Designing a nanobody against heat shock protein 15

Our target was heat shock protein 15 from Coprothermobacter. The site was a stretch of strands and adjoining loops, with a mix of charged and hydrophobic side chains.

The target sequence: MRLDKFLKESGIIKRRTLAQRIIQAGYVKINGKLAKQSDPVKVDDMIEVDTPVAYTRYVVINVERPSKAELQERIKKTDDFS

The starting nanobody, our first lead: QVQLQESGGGLVQAGGSLRLSCVASGRLSSSSSMVWFRQAPGKERKFVAAIQRGSTILAESVKGRFTISRDNAKNTVHLQMNSLKPEDTAVYYCHSRDSSTRKRYWGKGTQVTVSS

Predicted structure:
Amino acid sequence: MRLDKFLKESGIIKRRTLAQRIIQAGYVKINGKLAKQSDPVKVDDMIEVDTPVAYTRYVVINVERPSKAELQERIKKTDDFS
Amino acid sequence: QVQLQESGGGLVQAGGSLRLSCVASGRLSSSSSMVWFRQAPGKERKFVAAIQRGSTILAESVKGRFTISRDNAKNTVHLQMNSLKPEDTAVYYCHSRDSSTRKRYWGKGTQVTVSS
């Protein structure tokens, strides 16, 4: 499944056009490598959405009906996510 | 500046165990994530395991066989690999993203070879 479709269908990003813009802006990595909109998403891929205002991490469990296991960075006092 | 150094790789027979370590030199926040990736020859890098503040996640392909732990006092993350299979053969890389600086660091990797 294409990365932009996966982000929308998994609920990580509500709209596919927004997913495409976020990927084009360089905010998305697959397995630590800068991602492209059409990159295939596979089970056990680690996906990061790393923007100036938020950071989230996902591990792909199932590409047919995408679900996510989330490991968020947590820094109690100085974390950009808090 | 942070440097990451992996150790503990080697040659092991299928069914055996290895314990990898990743030591961070320099200053990382204790809440920074630490991630293991692996890359087999001619293949793309793949996620193995991650730890952040005691929360862990493992790739489905290694669940039940691998565990990840962190010793903040020593700035060290361990990957315990049990019931090793030839398909686990790869260079294993340690990776971190510092949550306060957003900077990313990669180790040089350690070779794991599992013979049948």

Everything said here about structures and binding comes from computational prediction, not measurement. Residues are numbered sequentially along each chain, not by an antibody scheme, and all mutations were in the binder.

At the start, the binder's CDR3 loop faced target E48, D50 and Y55. Its framework, CDR1 and CDR2 met target N31, D44, M46, R57 and V59.

(1) We begin with S29G and S99Y. S29, in CDR1, had no stable contact, and S99, in CDR3, grazed target D79 and D80. The mutant's predicted binding fell far short of the starting design's. It could not be reliably placed on the target, so contacts offered no explanation. A floppier CDR1 or a bulkier CDR3 may have been responsible.

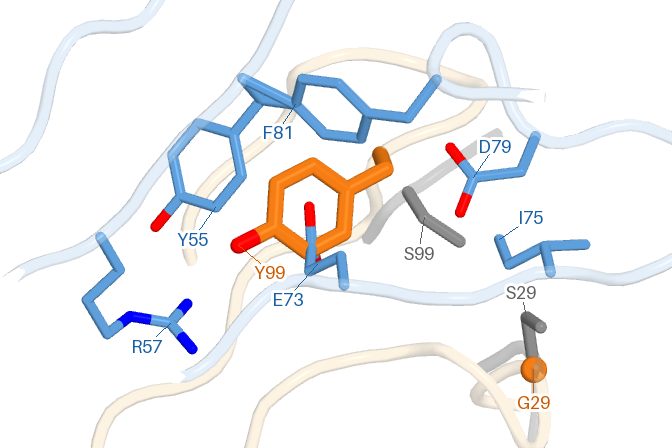
S99Y and S29G overlaid on the earlier pose near target D79 and F81, with old side chains gray, new ones orange and target residues blue. Throughout, dashed lines are the polar contacts of just the one model drawn; a bond that most other predictions lack is treated as absent in the text.

(2) Next came R97P and R104N, both in CDR3. R97 formed a salt bridge with target D50 and lay against Y55, while R104 bridged target E48 and D50 beside K29. The computed result was much weaker binding. No dependable pose emerged. Two positive charges facing an acidic patch were probably missed, and proline may also have distorted the loop.

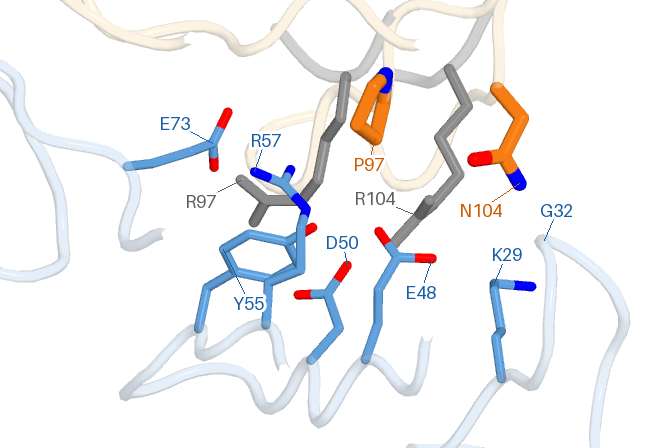
R97P and R104N overlaid on the earlier pose, with target K29, E48, D50 and Y55.

(3) S31Q changed a CDR1 residue with no lasting contact, and R104I replaced the arginine bridging target E48 and D50. With these mutations, the complex was expected to form less readily. Q31 found no partner, and I104 only brushed target K29. The lost salt bridges were a plausible cost in this background.

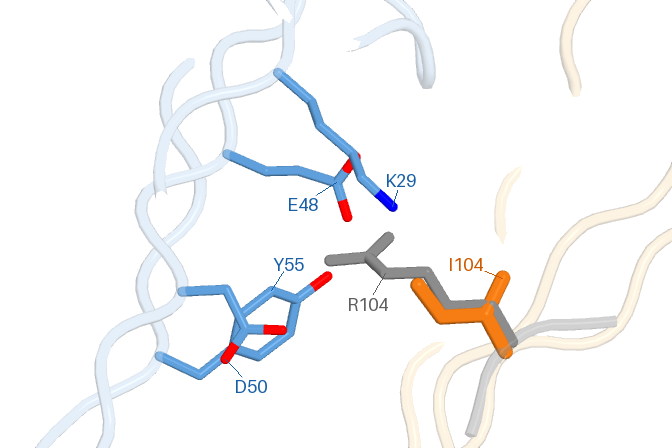
R104I with target K29, E48 and D50.

(4) S31T and R104L replaced the same free serine and bridging arginine. This mutant's modelled binding was weaker than that of the current lead. T31 stayed unengaged, L104 skimmed target K29 and E48, and binder F47 lost its backbone hydrogen bond to target N31. Here too, a hydrophobic side chain apparently failed to make up for the charge pairs.

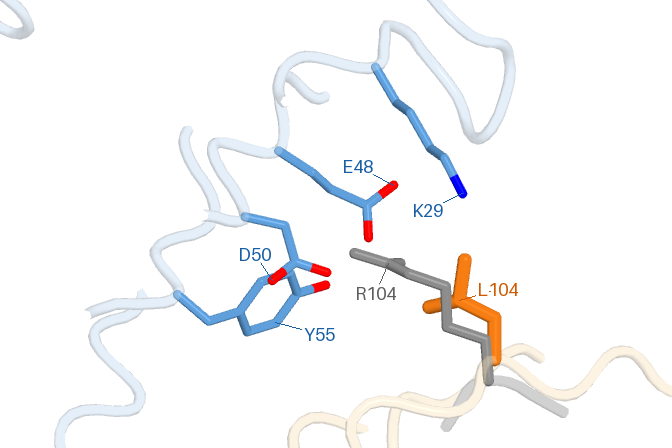
R104L with target K29, E48 and D50.

(5) S31D altered that unengaged serine, and I57L altered a CDR2 residue resting on target V59. Put simply, the pair was predicted to make the binder stick less tightly. D31 grazed target E73, L57 reached target E70 and Q72 as well as V59, and binder Q52 gained a hydrogen bond to target E73. The added contacts did not explain the decline, though D31 and E73 may have repelled each other.

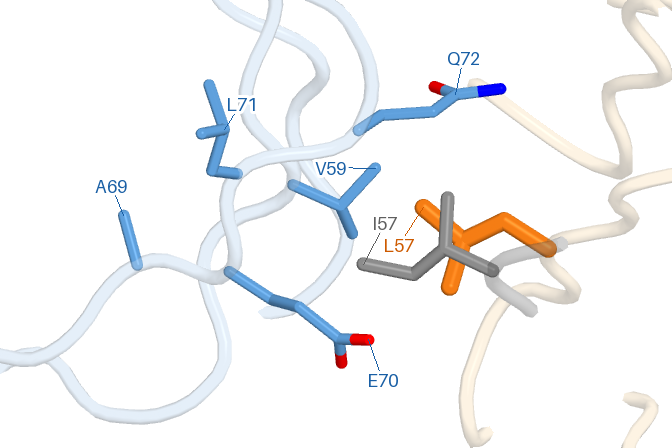
I57L with target V59, E70 and Q72.

(6) S29L, at a position without steady contacts, came with R102V. R102, in CDR3, formed a salt bridge with target D50 and a hydrogen bond to the T51 backbone. In predicted binding, this mutant greatly underperformed the current lead. Its placement was uncertain. Valine's side chain can make neither interaction, which may explain the drop, although S29L could have contributed.

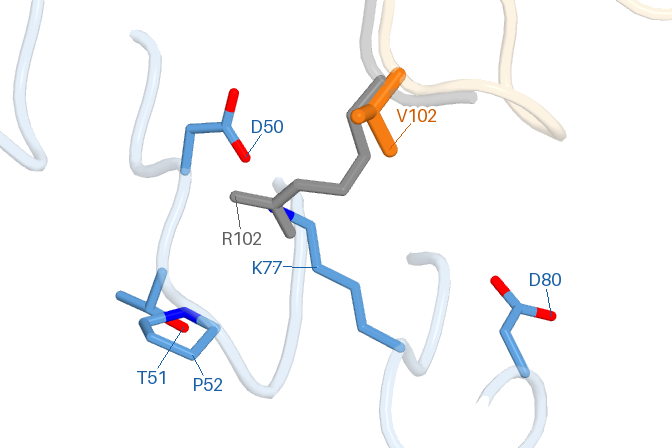
R102V with target D50, T51 and P52.

(7) A50D changed a CDR2 alanine with no stable contact, and S99T changed the serine grazing target D79 and D80. The calculation gave much tighter binding, and this mutant became the current lead. The binder's new D50 formed a salt bridge with target R57, while T99 just brushed target D79. The charge pair was a tempting explanation, but neither mutation was tested alone.

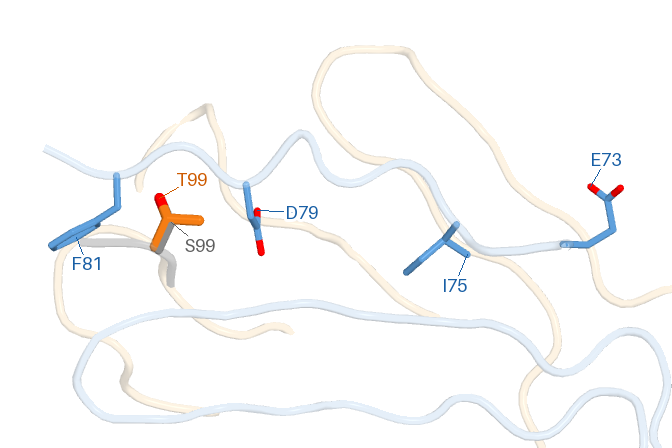
S99T with target I75, D79 and F81.

(8) S33N replaced a CDR1 serine now only lightly touching target R57, and R104L removed the bridges to target E48 and D50. With both, the complex was predicted to form about as readily, and the lead was kept. N33 settled against target R57, and L104 grazed target K29. Either N33 compensated, or this lead depended less on R104.

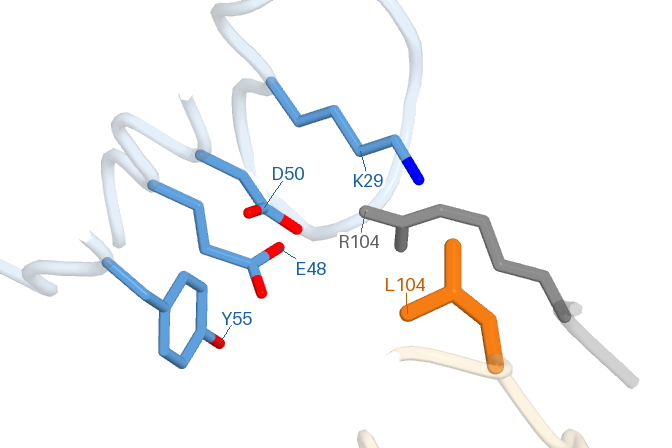
R104L with target K29, E48, D50 and Y55.

(9) D50S and R53I replaced two CDR2 residues that formed salt bridges with target R57 and D80, respectively. This mutant's computed binding was on par with that of the current lead, which stayed in place. Neither new residue held a contact. So neither bridge seemed essential, a caution against crediting the earlier gain to binder D50's charge alone.

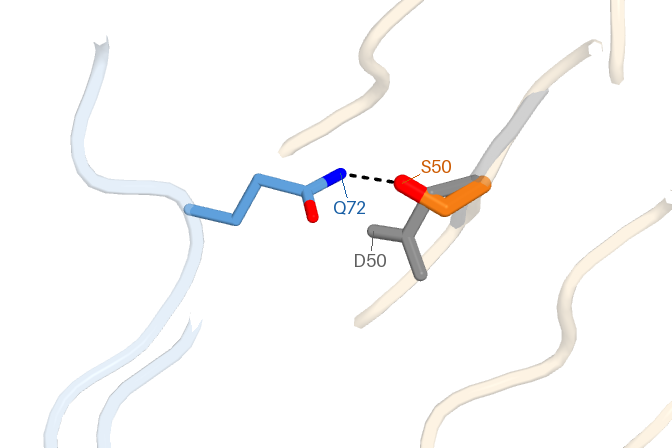
D50S with target Q72, the old binder overlaid on the new pose.

(10) S31W and S55E changed two serines, in CDR1 and CDR2, that had no steady partners. In short, the modelled binder stuck about as before, and neither mutation was kept. W31 brushed target R74, and E55 formed a salt bridge with it. That bridge may have repaid little more than the cost of shedding water.

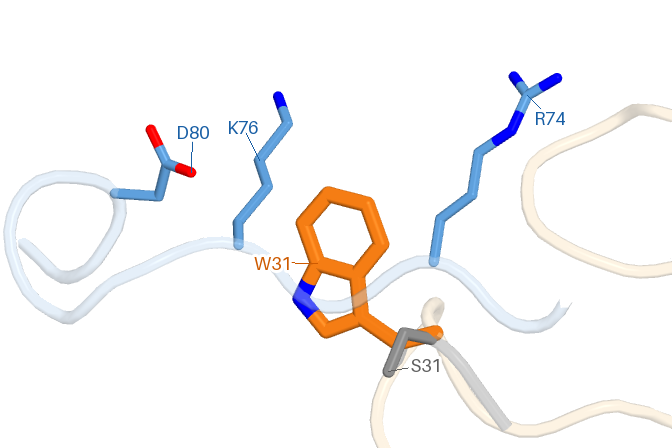
S31W with target R74, K76 and D80, the old binder overlaid on the new pose.

(11) D50N replaced the binder aspartate paired with target R57, and R97I replaced the arginine on target D50 and Y55. The mutant underperformed the current lead in predicted binding. N50 hydrogen-bonded to target R57, I97 only skimmed target E48, Y55 and R57, and binder T99 came to rest on Y55. Since binder position 50 had already tolerated losing its charge, R97I was the likelier cause.

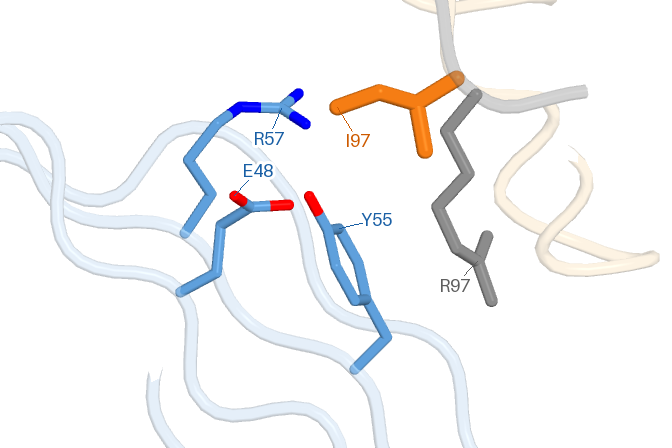
R97I with target E48, Y55 and R57, the old binder overlaid on the new pose.

(12) R97Y and R104E exchanged two arginines that between them bridged target E48 and D50. Computed binding came out much weaker. Y97 hydrogen-bonded to target D50 and lay against it and Y55, E104 paired with target K29, and binder W106 lost contact with target G32. Those new bonds probably could not offset turning a positive surface negative opposite two acids.

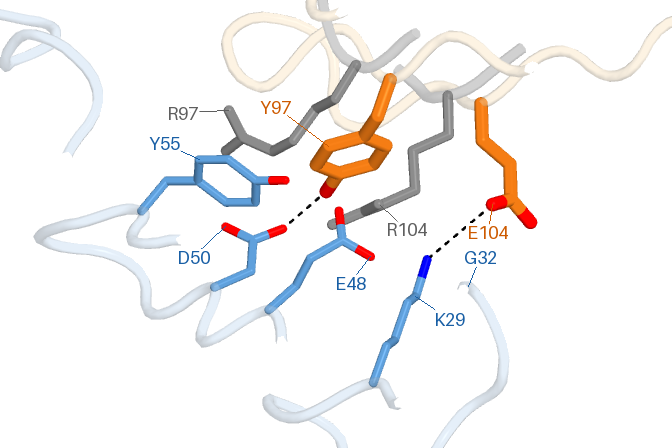
R97Y and R104E with target K29, E48, D50 and Y55.

(13) S33A and I57V trimmed residues that, in this lead, only grazed target R57 and V59, respectively. With these mutations, the complex was expected to form more readily, and the mutant became the current lead. Both light contacts persisted, and binder R102 gained a hydrogen bond to the backbone of target P52. Smaller side chains may have let the binder seat better, though their contributions could not be separated.

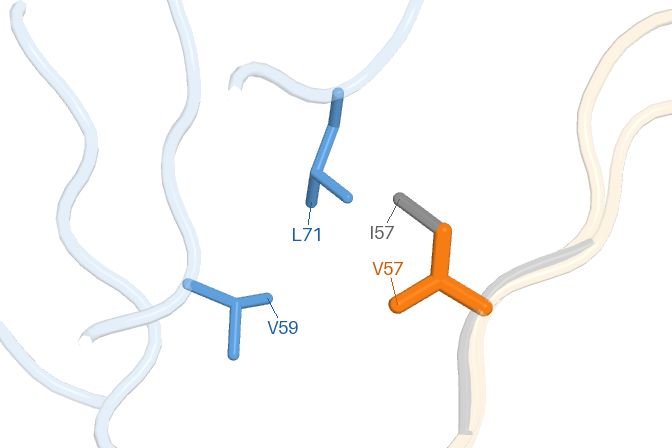
I57V with target V59 and L71, the old binder overlaid on the new pose.

(14) S55I and A59L both lay in CDR2, where S55 had no regular partner and A59 sat against target D44. Binding for this mutant was modelled as weaker than the current lead's. I55 brushed target Q72 and L59 still met target D44, but binder E60 and S61 lost their backbone hydrogen bonds to that aspartate. The larger leucine probably pushed this segment away.

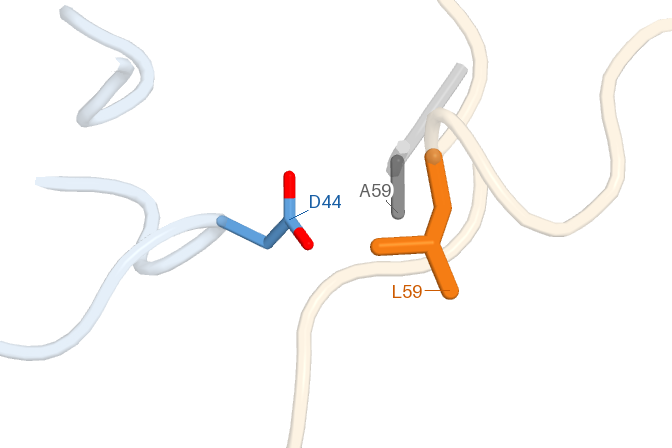
A59L with target D44.

(15) Q52R replaced a CDR2 glutamine hydrogen-bonded to target R57, and S55R replaced the nearby unengaged serine. Simply put, the binder was predicted to hold on less tightly. R52 merely grazed target R57 and E73, and R55 found no lasting contact. Trading a hydrogen bond for positive charge near a target arginine was the likely problem.

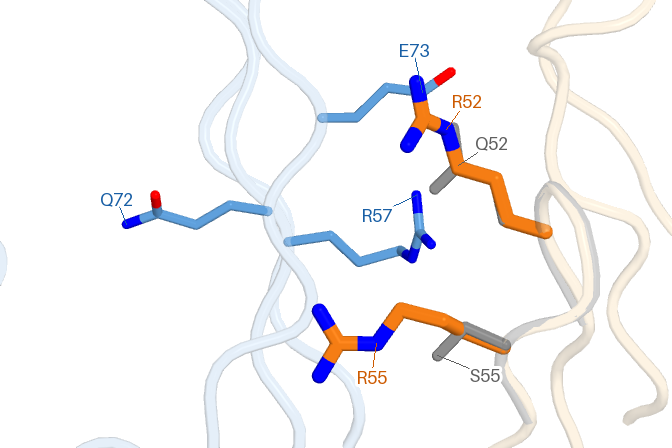
Q52R and S55R with target R57, Q72 and E73.

(16) V35Y enlarged a CDR1 residue resting on target M46, and R104Q removed the charge facing target E48 and D50. Predicted binding trailed the current lead's by a wide margin. Y35 pressed on target M46 and R57 and hydrogen-bonded to Y55 and R57, while Q104 only skimmed target K29, G32 and E48. Binder R102's hydrogen bond moved from the backbone of target P52 to that of D50. Tyrosine's bulk may have shifted the interface, compounding the lost bridges.

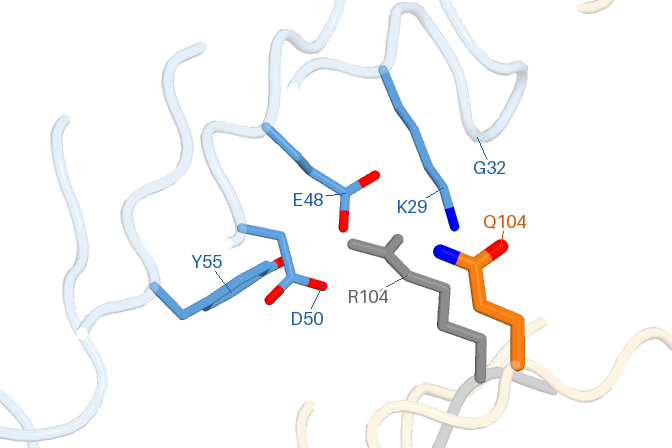
R104Q with target K29, G32, E48 and D50.

(17) A33G removed a methyl group lightly touching target R57, and R97W replaced the arginine on target D50 and Y55. The prediction was for far weaker binding. There was no trustworthy pose to inspect, but tryptophan cannot form a salt bridge, and glycine may have loosened CDR1.

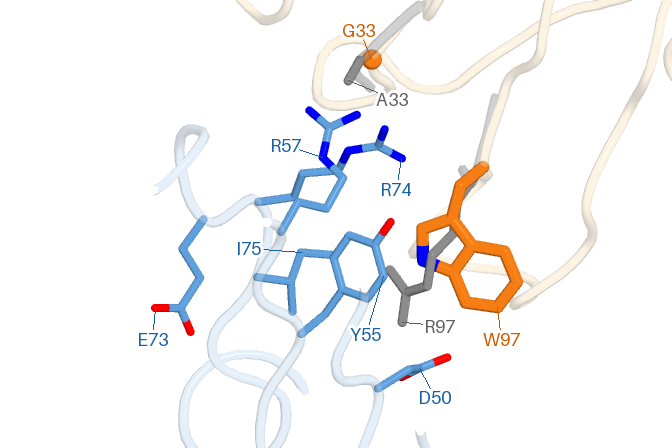
R97W and A33G with target D50, Y55 and R57.

(18) A33S restored serine beside target R57, and R97Y again replaced the partner of target D50 and Y55. With these mutations, the complex was expected to form far less readily. S33 still grazed target R57, while Y97 hydrogen-bonded to target D50 and leaned on Y55. Binder F47 and Q52 found new contacts, but F47, R102 and R104 lost their bonds to target N31, P52 and D50, respectively. Losing the arginine may have unsettled the whole pose.

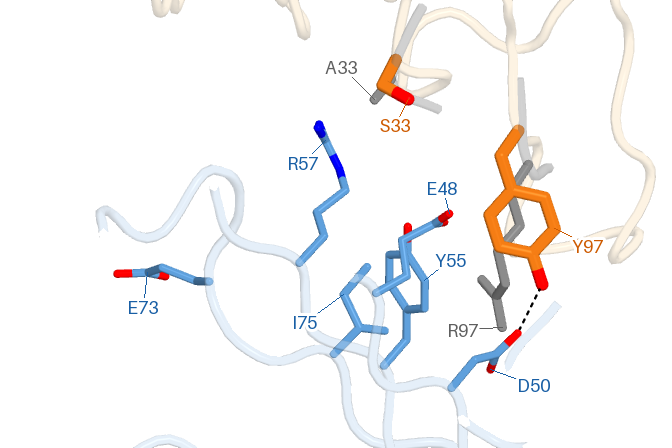
R97Y and A33S with target D50, Y55 and R57.

The best design overall was mutant 13, carrying A50D, S99T, S33A and I57V. It had a confidently modelled interface and was predicted to bind far better than the starting nanobody.

Its sequence: QVQLQESGGGLVQAGGSLRLSCVASGRLSSSSAMVWFRQAPGKERKFVADIQRGSTVLAESVKGRFTISRDNAKNTVHLQMNSLKPEDTAVYYCHSRDTSTRKRYWGKGTQVTVSS

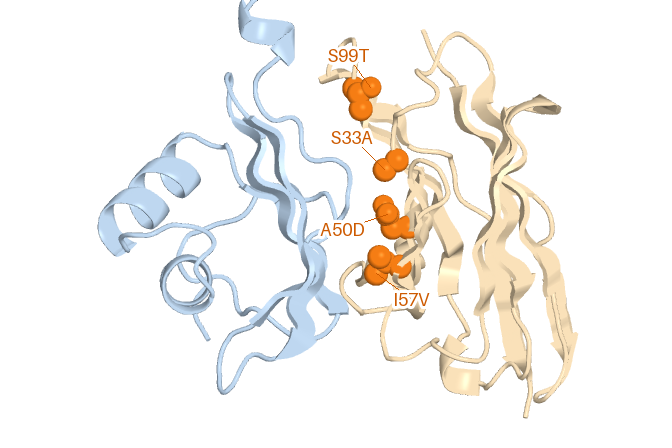
The whole final complex, with the target pale blue, the binder pale orange and the side chains changed by S33A, A50D, I57V and S99T as orange spheres.

So what did this target want? The predictions favored CDR3 arginines facing its acidic E48 and D50. Every mutant lacking binder R97 fared worse, as did the one lacking R102, though each carried a second mutation. R104 seemed helpful, but was once replaced without penalty.

The favored design also laid the binder's hydrophobic V35, F37 and F47 against target M46, and W106 against target G32. Its framework made backbone hydrogen bonds to target N31 and D44, and binder K46 paired with target D45. Near target R57, the predictions favored a binder with aspartate at 50, though serine was tolerated, and glutamine at 52. They also favored compact side chains at binder positions 33, 57, 59 and 99.

The changes to avoid, by these predictions, were stripping positive charge from CDR3, adding it near target R57, and probably adding bulk at binder positions 35 and 59. Extra contacts alone did not ensure better predicted binding.